# Nanobody changes against a Streptomyces deazaflavin-dependent oxidoreductase

A phenylalanine near the end of a helix, flanked by arginines and a second aromatic ring, marks this site on a Streptomyces deazaflavin-dependent oxidoreductase of the nitroreductase family. All structures and binding effects described here are computed, not measured.

Target sequence: MFGRRVLLLHHEGRATGLDLSVALEVVAYDREGGSWTLASGFGPKADWYQNLRMTPTTVVQSGSRHFAVTAHFLTAEEGGEAMVRYAAARPRTARRLCSFMGFATDGSPDAYRRVGCEIPFVRLDAGPGQLLP

Starting nanobody: EVQLLESGGGEVQPGGSLRLSCAASGFTFGYSADSWYRQAPGKQREWVSTIGFNGRINYAESVKGRFTISRDNAKNTLYLQMSSLRAEDTAVYYCAKIFPLEGFFEEDFEDYWGQGTLVTVKP

This is the structural model for those sequences.
């Protein structure tokens, strides 16, 4: 919540059509703009990420409320900037992420930008008229 | 409980080679990053090399071209092949494994460290 925000993301199995769900950390939250940003920290092969690319409209749950969202997949440049902002807010986690991915990091924004260019980020935009919590 | 045990340290002449091993036990299968660090007497612990969860390899500049990191997932063993050793490589070498516990993008990583193995490069 104040330090960590989590969403329940519904996603459709790309081979099966089944309704699946996964709990994911919100990397960035834009209440005014009506969006949540998620990241596939384990890379583009994660099932939820691949499923969402095939069916990019879905529902997320935040607390007790459900929101219809459309996924927008960030470019490498946008991902780099998202990581720079995340690292500024969560410097210990960002350093551990770099180590986990095998990047050398000196803690600089440029180092984090390079890492972010390789992370698949997804912005989930809420539909018109939805009030975000 | 995860335990890491380094081996392969010893004394060598300048220009010599050693191969360090780090055997992991008590390990539940999952994604991890595997690293070597070293600490010379009177100095801070220094990062040497890492294999990330996705296989990406990186080295500290001071060892690039001389050291090779590798791992054998079937044997749960991490290796460091050291060659062209210099006096400044003298240190206790540690292996480490880093796992995410929950929530990849937060401070929920867990570190496991070995006890270290001493490498001495004679003057």
């Amino acid at each position: 919540m104040f330090g960590r925000r989590v969403l329940l993301l519904h996603h459709e199995g790309r081979a099966t059509g089944l309704d699946l769900s996964v709990a994911l950390e919100v990397v960035a939250y834009d209440r005014e703009g009506g969006s949540w940003t998620l990241a596939s920290g384990f890379g583009p092969k994660a099932d939820w990420y691949q499923n969402l690319r095939m069916t990019p409209t879905t529902v997320v749950q935040s607390g007790s409320r459900h929101f219809a969202v459309t996924a927008h997949f960030l470019t490498a440049e946008e991902g780099g900037e998202a990581m720079v902002r995340y690292a500024a807010a969560r410097p210990r986690t960002a350093r551990r992420l770099c180590s986990f991915m095998g990047f050398a990091t000196d803690g600089s924004p440029d180092a984090y930008r390079r890492v972010g260019c390789e992370i698949p980020f997804v912005r989930l935009d809420a539909g018109p008229g939805q009030l975000l919590p | 409980e995860v335990q890491l045990l380094e081996s392969g340290g010893g004394e060598v002449q300048p220009g010599g080679s050693l191969r360090l091993s780090c055997a992991a036990s008590g390990f539940t299968f999952g994604y991890s990053a595997d690293s070597w660090y070293r600490q010379a007497p009177g100095k801070q612990r220094e990062w040497v090399s890492t294999i990330g969860f996705n296989g990406r390899i990186n080295y500290a500049e001071s060892v690039k071209g001389r050291f090779t990191i590798s791992r054998d997932n079937a044997k749960n063993t991490l290796y460091l092949q050291m060659s062209s050793l210099r006096a400044e490589d003298t240190a206790v070498y540690y292996c480490a494994k880093i796992f995410p516990l929950e929530g990849f993008f937060e401070e929920d990583f867990e570190d496991y460290w070995g006890q270290g193995t001493l490498v001495t490069v004679k003057p």

Numbering is sequential along each chain, not by an antibody scheme. Initially, binder F53, P100 and F104 gather around target F42 and F100, while binder D111 pairs with target R96. Each step modifies the parent sequence, the best design so far.

## Step 1: F53→Y

F53→Y underperforms the parent sequence in silico and is dropped. In CDR2, F53 lies against target F42, F100 and M101 and shares a backbone hydrogen bond with F100. Tyrosine adds only a hydroxyl, yet the variant cannot be placed reliably, leaving the cause unclear.

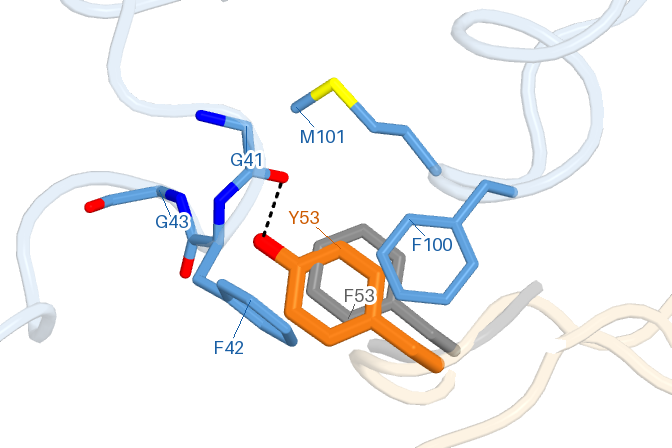
F53→Y, with the old side chain gray, the new one orange and target residues, including F42, F100 and M101, blue. In every panel, a dashed line is a polar contact in that particular model; some don't hold up in repeat predictions, and the text doesn't count them.

## Step 2: A33→G and D111→E

With A33→G and D111→E, computed binding goes up, and both are kept. In CDR1, glycine loosens the contact with target F100. In CDR3, the longer acid forms salt bridges with target R95 as well as R96.

The binder shifts: its Y37 reaches target R95 and its T50 meets target S99 and G102, while its F104 leaves target G41, F42 and L97. Either change could drive the gain.

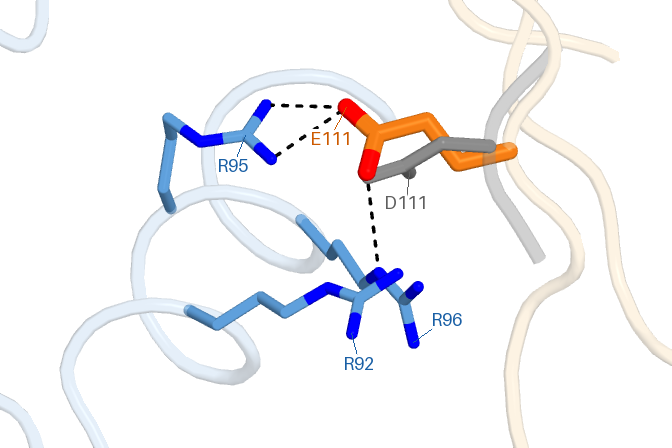
D111→E near target R92, R95 and R96, with the old binder superimposed on the new pose.

## Step 3: I98→V and F105→A

The I98→V and F105→A variant scores above the parent sequence and replaces it. Both changes shrink CDR3 side chains. Valine retains target R96 and S99 but loses F100. Binder F105 only grazes target F2 and V6, and alanine similarly brushes target A23. Shedding an underused ring may help, but no added packing explains the result.

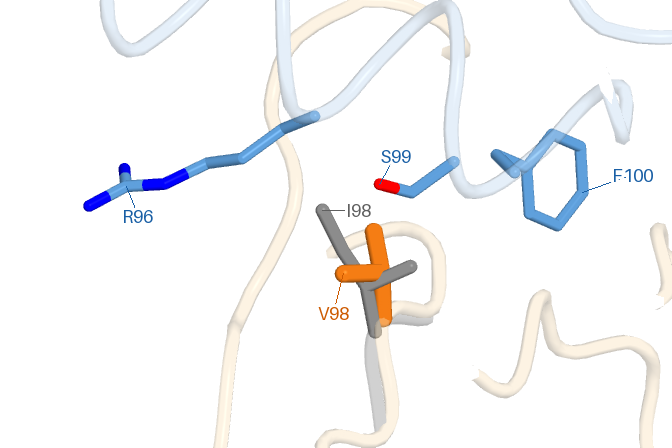
I98→V beside target R96, S99 and F100.

## Step 4: F53→Y and E107→G

F53→Y with E107→G leaves computed binding about level, so the parent sequence stays. Tyrosine keeps the ring contacts and adds a hydrogen bond to the target F42 backbone. In CDR3, glycine gives up most of the packing against target E25 and A39, while binder F104 gains target A23. Gains and losses may cancel.

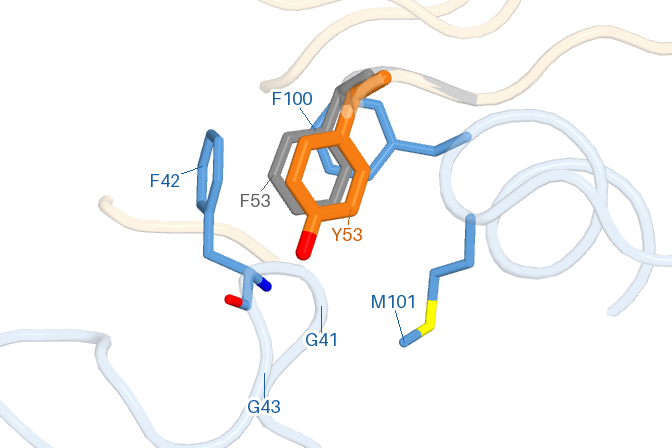
F53→Y among target F42, F100 and M101.

## Step 5: I51→N and N54→V

Computed binding goes down sharply with I51→N and N54→V, and neither is retained. Both CDR2 positions lose light contacts, I51 with target S99 and G102, and N54 with target M101. Binder Y31 also leaves target F42 and F100, and binder F53 leaves M101, suggesting that the original residues support the shape of the binding loops.

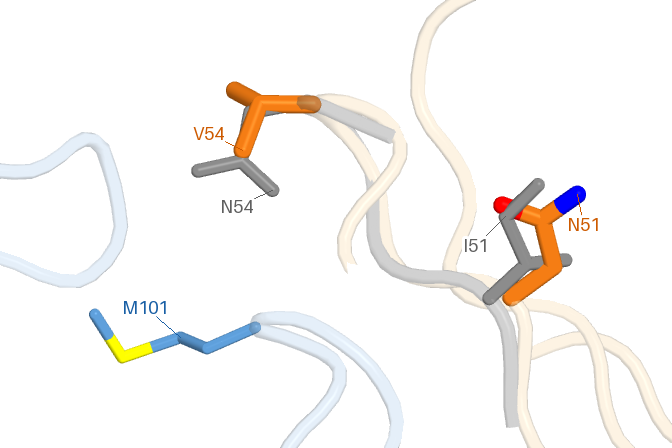
I51→N and N54→V near target M101.

## Step 6: G33→D and T50→K

Together, G33→D and T50→K score far below the parent sequence, which stands. Binder G33 sits close to target S99 and F100, and binder T50 rests against target S99 and G102. The variant has no dependable pose; larger, charged side chains probably fit poorly against this helix end.

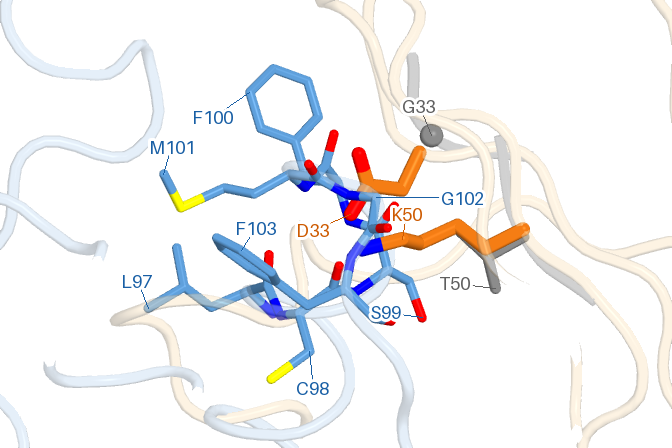
G33→D and T50→K overlaid on the parent pose near target S99, F100 and G102.

## Step 7: S35→I, F53→M and N58→M

The combination of S35→I, F53→M and N58→M underperforms in silico and is set aside. Isoleucine sits more snugly against target S99, but binder M53 loses target M101, and binder M58 cannot reproduce asparagine's hydrogen bond to the target G102 backbone. Binder Y37 and R56 lose hydrogen bonds too. New contacts, including a salt bridge from R56 to target E118, apparently do not compensate.

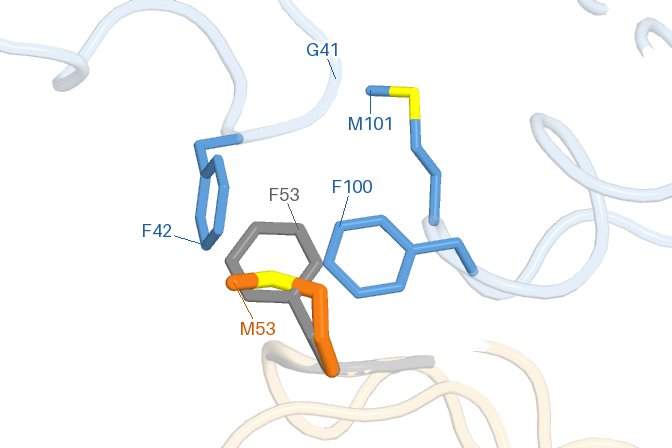
F53→M beside target F42, F100 and M101.

## Step 8: F53→S and E106→Y

F53→S and E106→Y send computed binding far down and are discarded. Serine holds target F100 but loses F42 and M101. In CDR3, E106 touches target L24 and F42 and hydrogen-bonds to target W48 and the G41 backbone; tyrosine retains only L24. Lost aromatic packing and lost polar anchoring may both contribute.

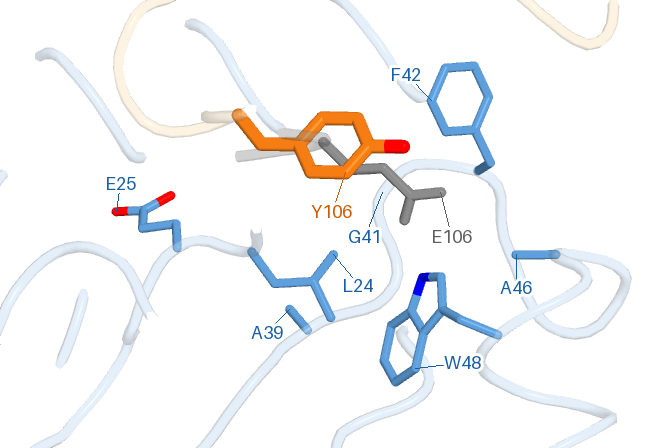
E106→Y near target L24, G41, F42 and W48.

## Step 9: G52→K, V98→E and E111→D

The variant carrying G52→K, V98→E and E111→D scores far below the parent sequence and is dropped. No reliable complex emerges. In the parent, G52 skirts target residues S99 to G102, V98 rests on target R96 and S99, and E111 pairs with target R95 and R96. Crowding by lysine or burial of the new glutamate are plausible causes.

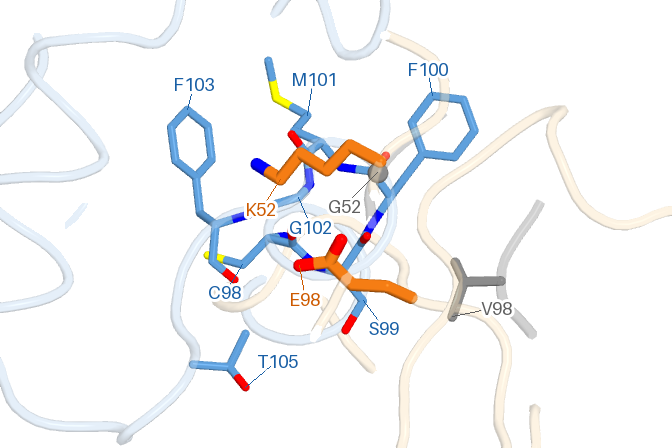
G52→K and V98→E overlaid on the parent pose near target S99, F100, M101 and G102.

## Step 10: G33→R, N58→E and E107→D

With G33→R, N58→E and E107→D, the design underperforms heavily in silico, leaving the parent sequence in place. The changes affect binder G33 beside target S99 and F100, binder N58 at the target G102 backbone, and binder E107 against target E25 and A39. The new pose is uncertain, though arginine may simply lack room where glycine fits.

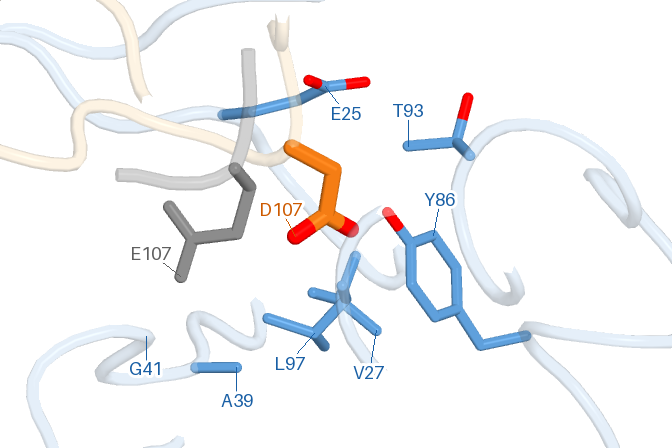
E107→D overlaid on the parent pose near target E25, A39 and G41.

## Step 11: S32→K, N54→L and E111→R

Computed binding goes down steeply after S32→K, N54→L and E111→R, so none is kept. Binder S32 and N54 lightly touch target F100 and M101, respectively, while binder E111 complements target R95 and R96. Arginine there would be expected to repel both, but without a trustworthy pose or separate changes this remains an inference.

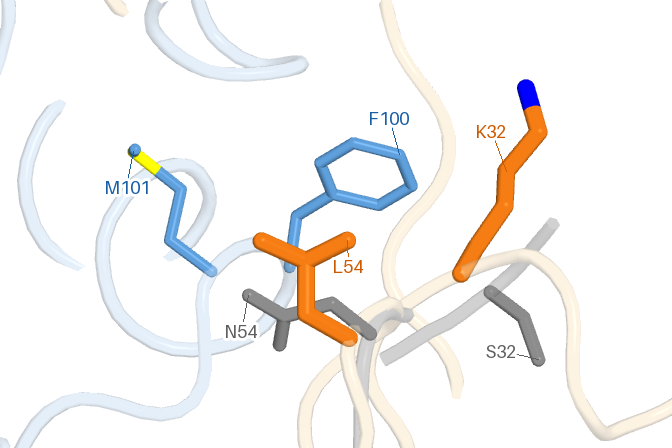
S32→K and N54→L overlaid on the parent pose near target F100 and M101.

## Step 12: F53→Y, F99→V and D108→S

F53→Y, F99→V and D108→S together outperform the parent sequence in silico and carry forward. Tyrosine again hydrogen-bonds to the target F42 backbone, and valine surrenders only a marginal contact with target F100. Serine replaces an acid near target E25, turning likely repulsion into a hydrogen bond. Given steps 1 and 4, tyrosine alone is an unlikely explanation; charge relief is plausible but not isolated.

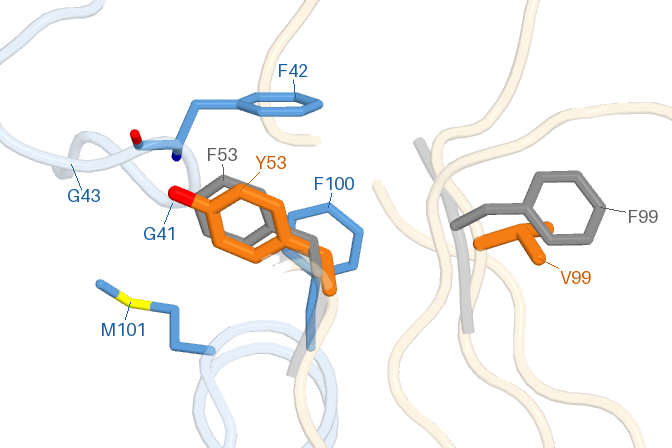
F53→Y and F99→V with target F42, F100 and M101.

## Step 13: S35→L and A105→F

S35→L with A105→F scores below the parent sequence and is not adopted. Leucine increases contact with target S99. However, binder A105 now nestles against target V6, A23 and L24, whereas phenylalanine merely skims A23, suggesting limited room. Binder S108 also loses its bond to target E25, and binder W47 leaves target T105.

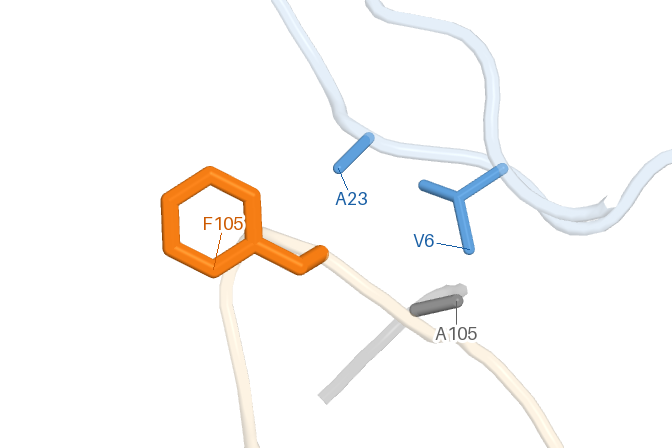
A105→F near target V6 and A23, with the old binder superimposed on the new pose.

## Step 14: Y53→A and N58→D

Y53→A and N58→D underperform by a wide margin in silico and are rejected. Alanine keeps the backbone bond and packing with target F100 but loses F42 and M101. Aspartate bonds to the backbone of target A104 instead of G102. As in step 8, the backbone bond at position 53 seems insufficient without a ring, although the accompanying change may contribute.

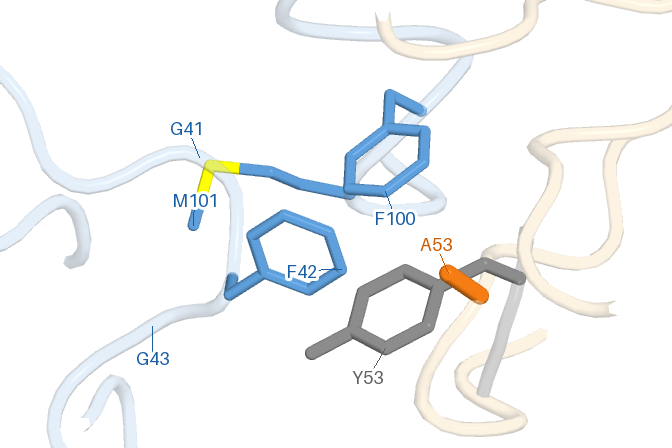
Y53→A beside target F42, F100 and M101.

## Step 15: E111→D

With E111→D alone, computed binding goes up, and the change is kept. Both acids pair with target R95 and R96 and lie against R96, while binder Y37 gains a hydrogen bond to target T105. The shorter side chain may let the framework settle more favorably. This cautions against crediting glutamate for step 2 or blaming aspartate for step 9.

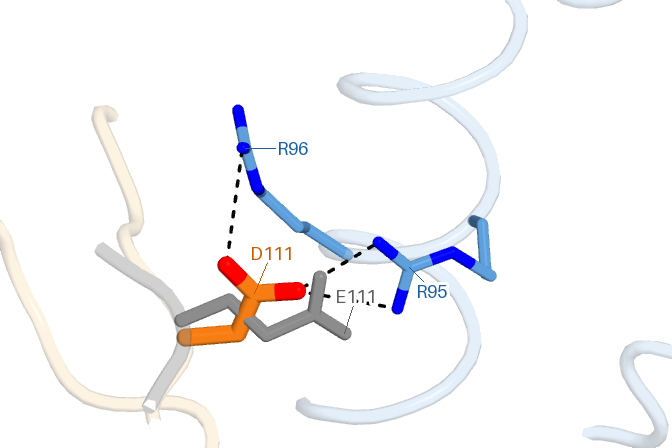
E111→D facing target R95 and R96.

## The resulting design

The step 15 design is the best overall, scoring far above the start with a confidently predicted interface. It carries A33→G, F53→Y, I98→V, F99→V, F105→A and D108→S, with position 111 back at aspartate.

Final nanobody: EVQLLESGGGEVQPGGSLRLSCAASGFTFGYSGDSWYRQAPGKQREWVSTIGYNGRINYAESVKGRFTISRDNAKNTLYLQMSSLRAEDTAVYYCAKVVPLEGFAEESFEDYWGQGTLVTVKP

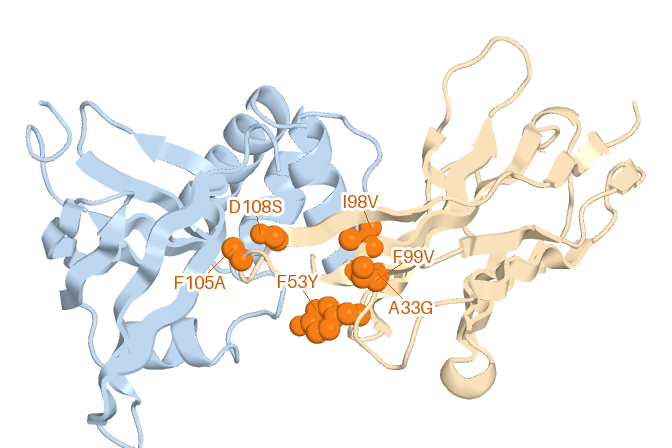
The whole final complex, with the target pale blue, the binder pale orange and side chains differing from the start as orange spheres.

## What this target wants

The predictions favor nonpolar cover over target F42 and F100, supplied by binder Y31, P100 and an aromatic residue at position 53. Along the target helix they favor compact, uncharged binder residues (G33, T50, G52 and V98) and an acid at position 111, preferably aspartate in the final setting, facing target R95 and R96.

Hydrogen bonds secure the modelled edges. Binder R56 and N58 engage the backbone of target M101 and G102, and framework Y37 and W47 reach target T105. Next to the small A105 in CDR3, E106 pairs backbones with target A23 and E25, E107 now engages target G41 and W48, and neutral S108 meets target E25.

The predictions disfavor bulk or new charge against the helix, small residues at binder position 53, positive charge opposite the target arginines, and disturbing binder I51 and N54 together. Most of these preferences come from combined changes, so they describe patterns more securely than individual effects.